# Antibody Fv variants against the anti-adapter protein IraM

The target is IraM, an anti-adapter protein from Enterobacteriaceae. The binding site spans several β-strands, their adjoining loops, part of a helix and a proline-rich C-terminal tail. All structures and outcomes described here are computed predictions, and none comes from a laboratory measurement.

Target sequence: MTWKIIDSLASPDTGTYFSIAQTSKNLKLILWCKGDYFLRQGNAFLTGELGLFVDGKLRNISVIHASPYNAKLWQNLLKKTDCPGNTRDFVTPCPKDKKCRFALCPFGLKPYQPKSSEPPCTPTALRFSPPQP

Starting antibody Fv: VH: QVQLVQSGAEVKKPGASVKVSCKASGYTFTNHGIHWVRQAPGQGLEWMGYILSLSGKTKYAQNFQDRVTMTRDTSISTAYMELSRLRSDDTAVYYCARLAGRPFINPEFVYWGQGTTVTVSS VL: DIVMSQSPSSLSASVGDRVTITCKSSQSLVSSFSGANYLAWYQQKPGKSPKLLIYWASYLESGVPDRFSGSGSGTDFTLTISSLQPEDFATYYCQQYYSGYTFGQGTKLEIK

Predicted starting complex, target first:
């Protein structure tokens, strides 16, 4: 089963991102992801025990949560994530630079910056207990 | 294309053990875990646990935790479920099953083996 | 573990009837993040392995007739067959995948 990425939103405050993935016209999911690979519109992936095979290559992507697409949820995520790249507002220097938890900018606007000592965090608006399989 | 083919029926006495095999084909075995589900005569489906095919990591349902062992042999794309200290209420059809994809993305059981009947009688 | 309870345990109906089967969970199956419900429905015919019908409480699996539908949220769920066909004689199971993978006891549907 092949999935296509329709859109993605970076969350600088958490160093995580959200993607819309679609496999059929009746099934779209919102994925909440972390890792060193940012899924972009046009990427295709297959799922497996090892993770996601994006365009034929295994990528370091951890899926934190997945659920059917909900337009109200997506609009809320767009507002709450507030990364300039999400709306293609590519201002330099990036206004989120000092608080951005991404080591590698999803939009290529700055060089790699290691973030190795900080614990992961969840923005206040996204606090919840994810389902466990 | 995806196929899960199980070993044949078993007749066992109380106190014995049974080991059921599940040979997978039509996909890369190490990309997906194998789940085990049983069904006693006239009863419903009972999830027993899973094994992740690459790592060998397992999770067992509470009711089976002290009696079940799940293993696999990646060289022949085969998963195994062993149930020990059998009793008459372990008489059931045992299924292996695979999810469509990762648990959070495709959490439904789509691919099932044909089932293996295990009869425990004195 | 999350306990799943189905009702009725069995029922008889005629071809063309509308049939409903209910399923209750011991705790909520809804994601507080997305509002999605982690509930599936399966059909099992005698001597066969289960077949997936519905997932995410209301999403129809590919190749399943649209006379099947699922509804409900939280702890209460319903499977509906809008116009019963002879091939729908089977046992139906709900299954949660919020935490673990537990099934209801099943509902045996007999067609007169």

Residues are numbered sequentially along each chain, not by an antibody scheme. In the starting model, the heavy chain covers target Trp3, Thr47, Glu49 and Val63. The light chain lies along target His65 to Pro68 and reaches the helix at Leu73 and Leu77. Both chains meet the target's tail, which ends in Pro131, Gln132 and Pro133. Each mutant is compared with its parent, the best design up to that point.

## 1. Heavy-chain I105L + light-chain Y98S

Heavy-chain I105L + light-chain Y98S scores far below the parent, here the starting design. In the parent, heavy-chain Ile105 of CDR-H3 rests against target Trp3, Thr47 and Val63. Light-chain Tyr98 of CDR-L3 lies on target Pro131 and forms a main-chain hydrogen bond with Gln132.

The mutant cannot be placed reliably on IraM. Leucine branches at a different carbon and serine has no ring to lay against proline, so either mutation could spoil the fit. Neither is kept.

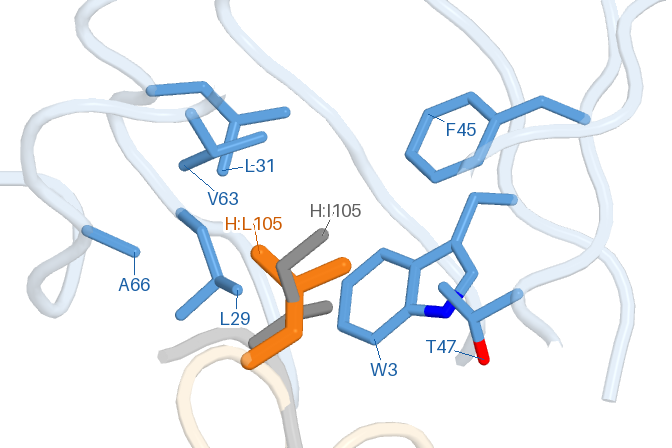
Heavy-chain I105L is shown near target Trp3, Thr47 and Val63, with the old side chain in gray, the new one in orange and target residues in blue. In every panel, a dashed line is a polar contact in that particular model; the description keeps to bonds found in a majority of the models.

## 2. Light-chain Y98N + G100Y

Light-chain Y98N + G100Y falls far below the parent and is dropped. Both original CDR-L3 residues hydrogen-bond to target Gln132, backbone to backbone, and the mutant yields no dependable bound structure. Asparagine removes the aromatic surface facing target Pro131, while tyrosine in place of glycine may crowd the tail or restrict the loop's shape. The two effects cannot be separated here.

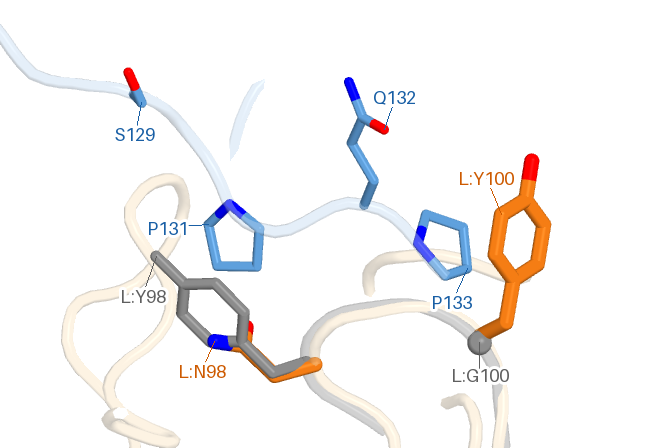
Light-chain Y98N + G100Y is overlaid on the parent's pose, beside target Ser129, Pro131, Gln132 and Pro133.

## 3. Light-chain Y38L

With light-chain Y38L, the design scores far below the parent, which is retained. This CDR-L1 tyrosine hydrogen-bonds to the backbone of target Ala66 and leans on Pro131, bridging a strand and the tail. The mutant's binding mode is uncertain. Leucine is hydrophobic but shorter and has no hydroxyl, so it probably cannot form that bridge.

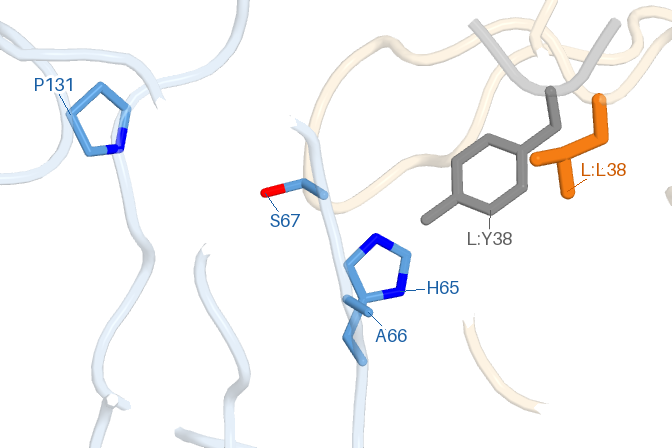
Light-chain Y38L is shown with target His65, Ala66, Ser67 and Pro131.

## 4. Heavy-chain F104L

Heavy-chain F104L scores far above the parent and is carried forward. At this CDR-H3 position, phenylalanine and leucine both sit against target Pro133, so the contacts alone do not explain the gain. One possibility is that a smaller aliphatic side chain fits beside the tail more easily than a rigid ring does.

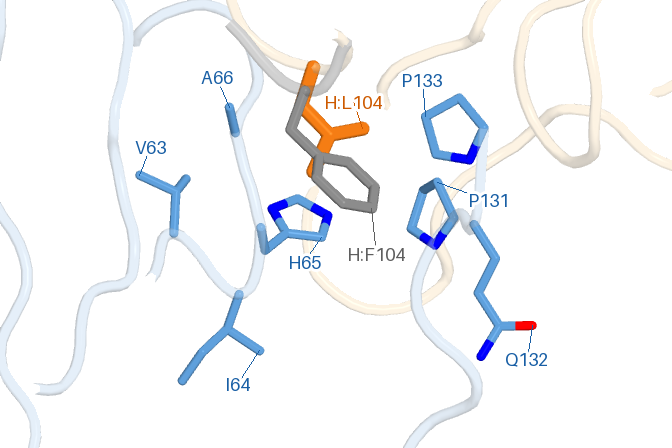
Heavy-chain F104L appears among target Val63, His65, Pro131 and Pro133.

## 5. Heavy-chain L104F + N106D

Heavy-chain L104F + N106D comes in below the new parent. The restored phenylalanine touches target Pro131 and Gln132 as well as Pro133. Heavy-chain Asp106 keeps the asparagine's hydrogen bond to target Thr47 and adds both a hydrogen bond and packing with Trp3. Heavy-chain Ile105 also gains contact with target Leu29, and light-chain Ser31 with target His65.

Extra contacts thus do not guarantee better predicted binding. Given mutant 4, the return of phenylalanine is the likely cost, while the effect of aspartate alone is unknown. The parent stands.

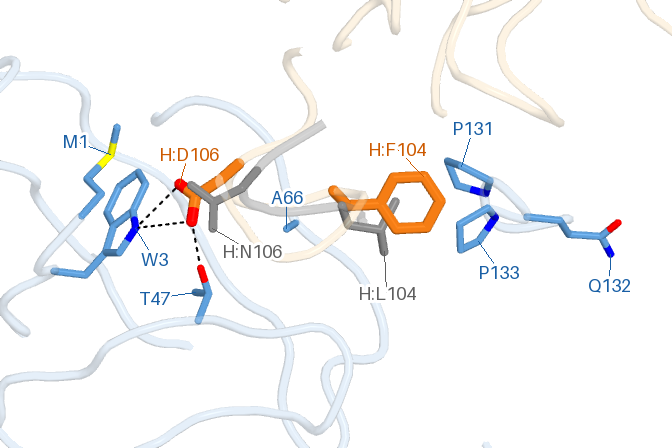
Heavy-chain L104F + N106D is drawn with target Trp3, Thr47 and Pro131 to Pro133.

## 6. Light-chain S34T

Light-chain S34T scores far below the parent and is not kept. The CDR-L1 serine hydrogen-bonds to target Ser67, whereas the threonine mutant has no well-defined position on the target. Because threonine retains a hydroxyl, its added methyl group is the probable difficulty, either crowding the site or turning the hydroxyl away from its partner.

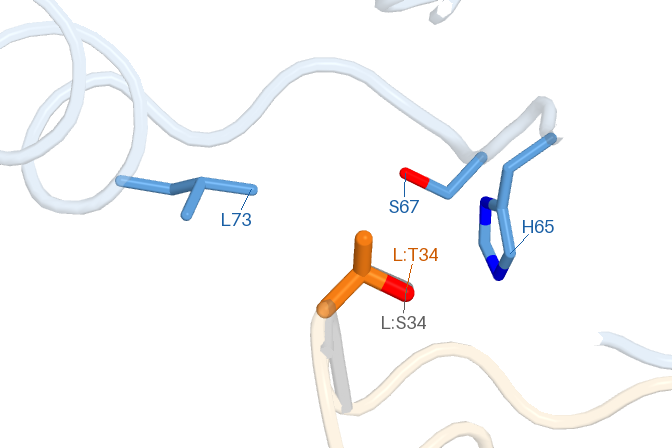
Light-chain S34T is shown beside target His65, Ser67 and Leu73.

## 7. Heavy-chain Y50V + light-chain S34G

The pair heavy-chain Y50V + light-chain S34G scores below the parent. Heavy-chain Tyr50 of CDR-H2 only grazes target Pro133, and valine makes no consistent contact. Light-chain Gly34 gives up the hydrogen bond to target Ser67 and merely brushes Ser67, Asn70 and Leu73. Light-chain Phe33 gains packing with target Ile30, Ala66 and Ser67, but light-chain Tyr98 loses a hydrogen bond to the backbone of target Ser129.

The lost hydrogen bonds plausibly outweigh the new packing, although the valine may also contribute. Both mutations are discarded.

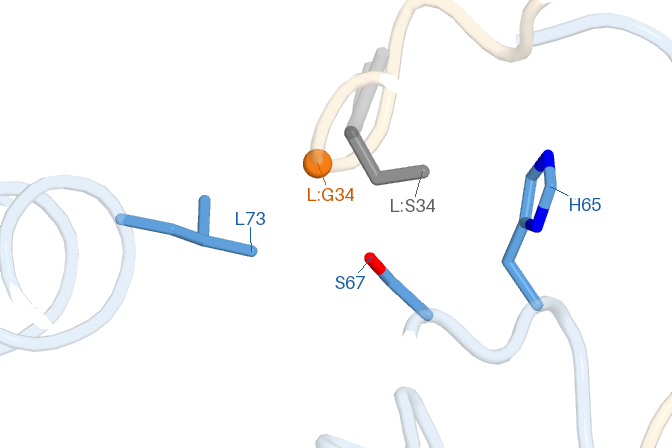
Light-chain S34G appears with target His65, Ser67 and Leu73.

## 8. Heavy-chain Y50K

Heavy-chain Y50K scores about level with the parent. Like the tyrosine it replaces, lysine makes only glancing contact with target Pro133. That an aromatic ring and a charged chain fare alike suggests this position contributes little to the interface. Tyrosine stays.

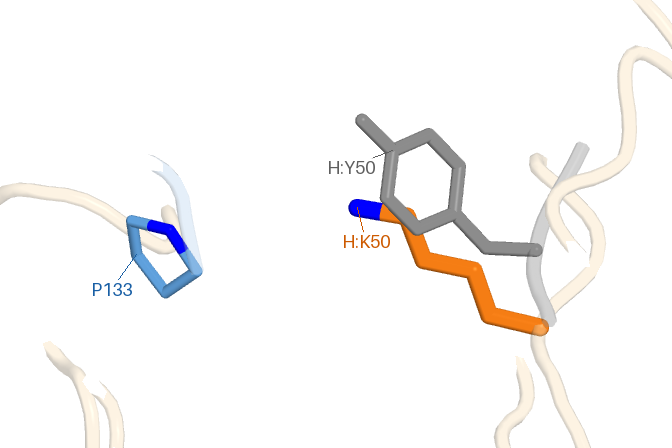
Heavy-chain Y50K is shown with target Pro133.

## 9. Light-chain Y38N

Light-chain Y38N places the design far below the parent and is set aside. In this parent, the tyrosine hydrogen-bonds to target His65 and the Ala66 backbone while resting on Pro131. No reliable complex emerges with asparagine. A short polar side chain therefore substitutes poorly, as hydrophobic leucine does, which suggests that the site needs reach, a packing surface and a hydrogen-bonding group together.

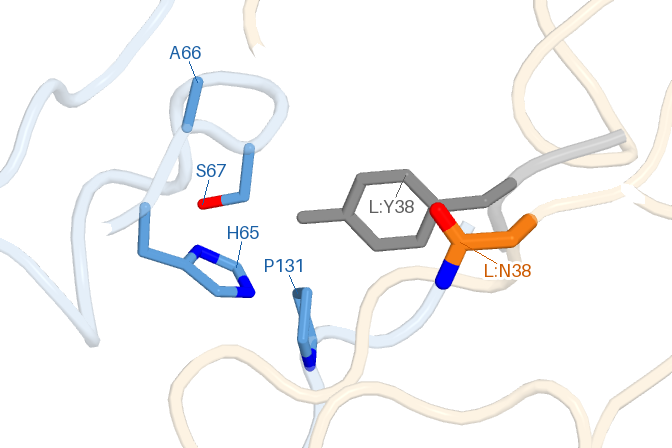
Light-chain Y38N is drawn among target His65, Ala66, Ser67 and Pro131.

## 10. Heavy-chain R102Q

Heavy-chain R102Q lifts the design far above the parent. The CDR-H3 arginine lies against target Thr47 and hydrogen-bonds to the Glu49 backbone. Glutamine instead makes backbone hydrogen bonds with target Thr47 and Gly48, and its packing extends from Thr47 to Leu52 and Val63. Heavy-chain Ile105 now reaches target Leu29, and light-chain Ser31 settles against target His65.

A shorter, neutral side chain probably suits this largely nonpolar patch, letting the loop come close enough to pair its backbone with the target strand. This mutant becomes the parent.

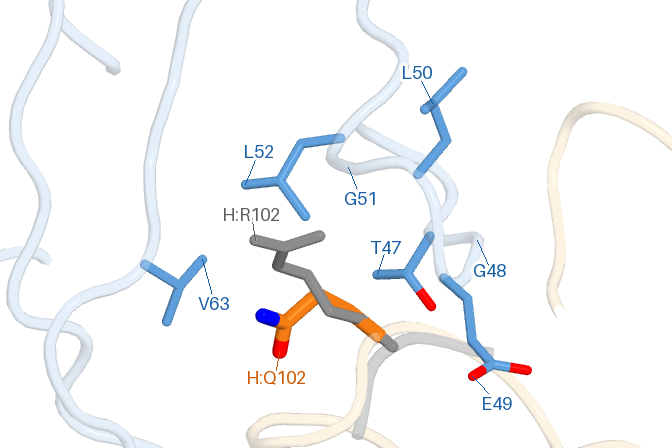
Heavy-chain R102Q is shown with target Thr47, Gly48, Glu49, Leu52 and Val63.

## 11. Heavy-chain L54S

Heavy-chain L54S scores roughly the same as the parent. Leucine and serine at this CDR-H2 position both contact target Leu50, so a large hydrophobic side chain appears unnecessary there. The parent is unchanged.

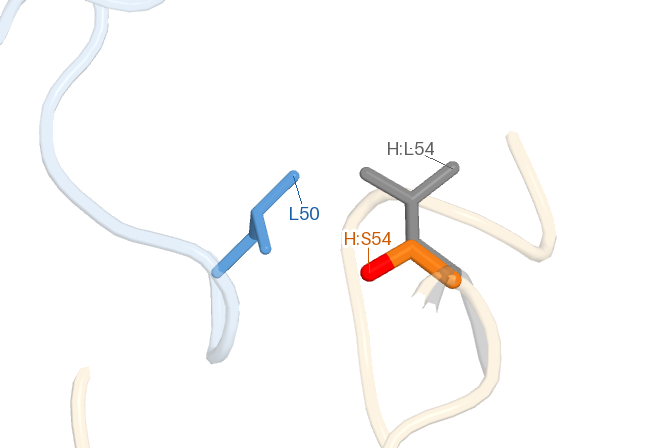
Heavy-chain L54S appears next to target Leu50.

## 12. Light-chain F33H

Light-chain F33H scores below the parent. The CDR-L1 phenylalanine occupies a pocket formed by target Phe18, Trp32, His65, Leu73, Leu77 and Phe128. Histidine stays in the pocket but no longer meets target Phe18 or Leu77. Backbone hydrogen bonds from heavy-chain Gln102 to target Thr47 and from light-chain Gly100 to target Gln132 also disappear, although the backbone of heavy-chain Leu99 now bonds to target Glu49.

The smaller, more polar ring is probably a poorer match for this hydrophobic lining. Phenylalanine is retained.

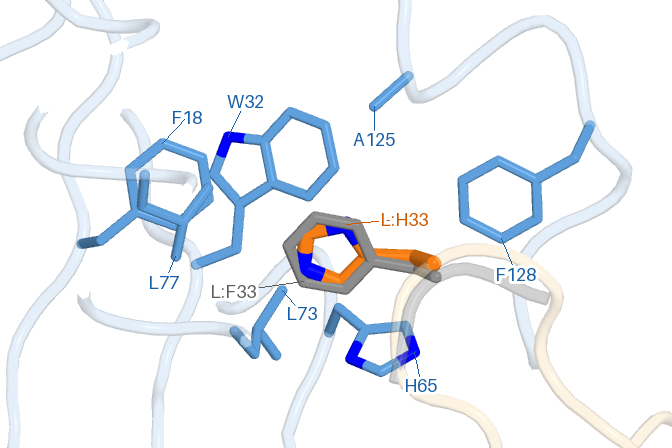
Light-chain F33H is shown among target Phe18, Trp32, His65, Leu73, Leu77 and Phe128.

## 13. Light-chain Y38V

The light-chain Y38V mutant scores far below the parent and is not carried forward. Valine loses the hydrogen bonds to target His65 and Ala66 and scarcely reaches Pro131. Heavy-chain Leu104 also loses its packing against target His65. Leucine, asparagine and valine all carry a large penalty, consistent with a need for tyrosine's long, hydroxyl-tipped aromatic side chain.

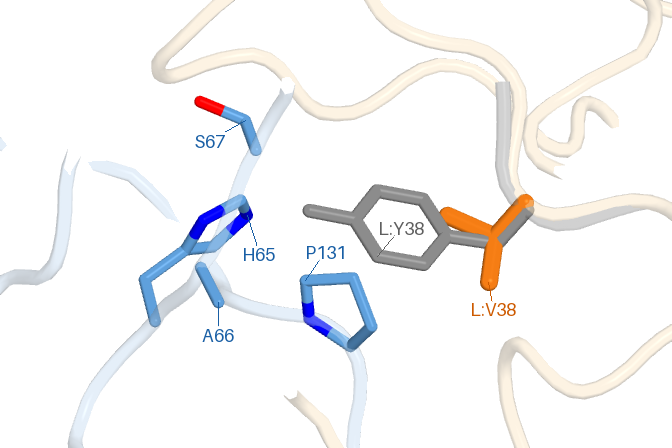
Light-chain Y38V is shown beside target His65, Ala66, Ser67 and Pro131.

## 14. Heavy-chain L54S + E108G

Heavy-chain L54S + E108G scores above the parent, and both mutations are kept. Heavy-chain Ser54 only skims target Leu50, and neither glutamate nor glycine at CDR-H3 position 108 makes lasting contact with IraM. Elsewhere, heavy-chain His35 and Leu52 gain packing with target Glu49, and heavy-chain Ile105 with target Val63. Heavy-chain Lys59 loses a hydrogen bond to the backbone of target Gln132.

Since L54S alone is neutral in the same parent, the gain probably depends on E108G, by itself or together with the serine. Any such effect would be indirect, perhaps through a more flexible CDR-H3 or less repulsion of the acidic target Glu49.

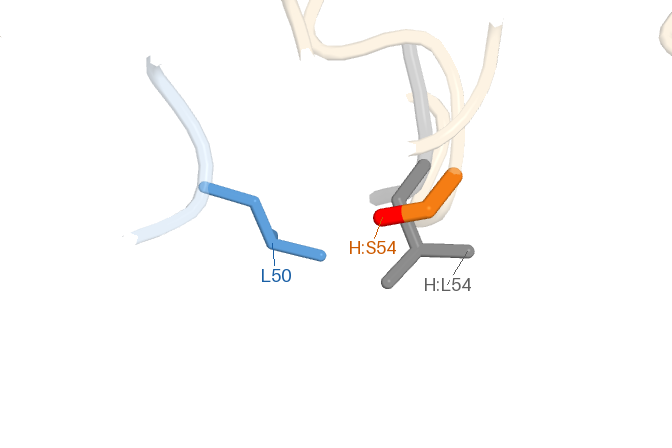
Heavy-chain L54S is drawn with target Leu50.

## The final design and what IraM favors

Mutant 14 is the best of the series and scores far above the starting design, with a confidently predicted interface. It carries heavy-chain L54S + R102Q + F104L + E108G and an unchanged light chain.

Final sequence: VH: QVQLVQSGAEVKKPGASVKVSCKASGYTFTNHGIHWVRQAPGQGLEWMGYILSSSGKTKYAQNFQDRVTMTRDTSISTAYMELSRLRSDDTAVYYCARLAGQPLINPGFVYWGQGTTVTVSS VL: DIVMSQSPSSLSASVGDRVTITCKSSQSLVSSFSGANYLAWYQQKPGKSPKLLIYWASYLESGVPDRFSGSGSGTDFTLTISSLQPEDFATYYCQQYYSGYTFGQGTKLEIK

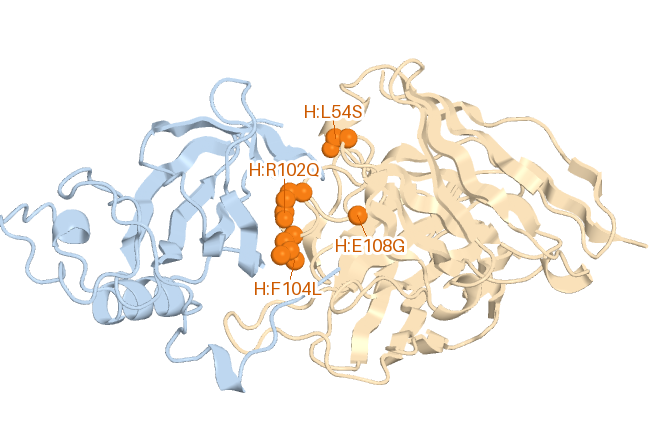
The whole final complex is shown with IraM in pale blue, the Fv in pale orange and the side chains that differ from the start as orange spheres.

In the heavy chain, the predictions favor uncharged, medium-sized CDR-H3 side chains against the target's strands. Glutamine is preferred to arginine at position 102, beside target Thr47 and Gly48. Leucine is preferred to phenylalanine at 104, where it finally lies among target Val63, His65, Pro131 and Pro133. Heavy-chain Ile105 covers the nonpolar surface around target Trp3, Leu29 and Leu31, and CDR-H1 hydrogen-bonds to target Glu49, although neither feature is tested in isolation. Heavy-chain positions 50 and 54 appear more tolerant, and glycine at 108 is favored alongside Ser54.

In the light chain, the predictions favor a hydrophobic ring at position 33 for the pocket beside the helix, serine at 34 for target Ser67, and tyrosine at 38 to link target His65 and Ala66 with Pro131. Light-chain Tyr98 and Gly100 hold the target's tail and seem worth preserving, though that evidence comes only from double mutants. The clearest changes to avoid, for predicted binding, are a polar ring at light-chain position 33, branching at 34 and a short side chain at 38.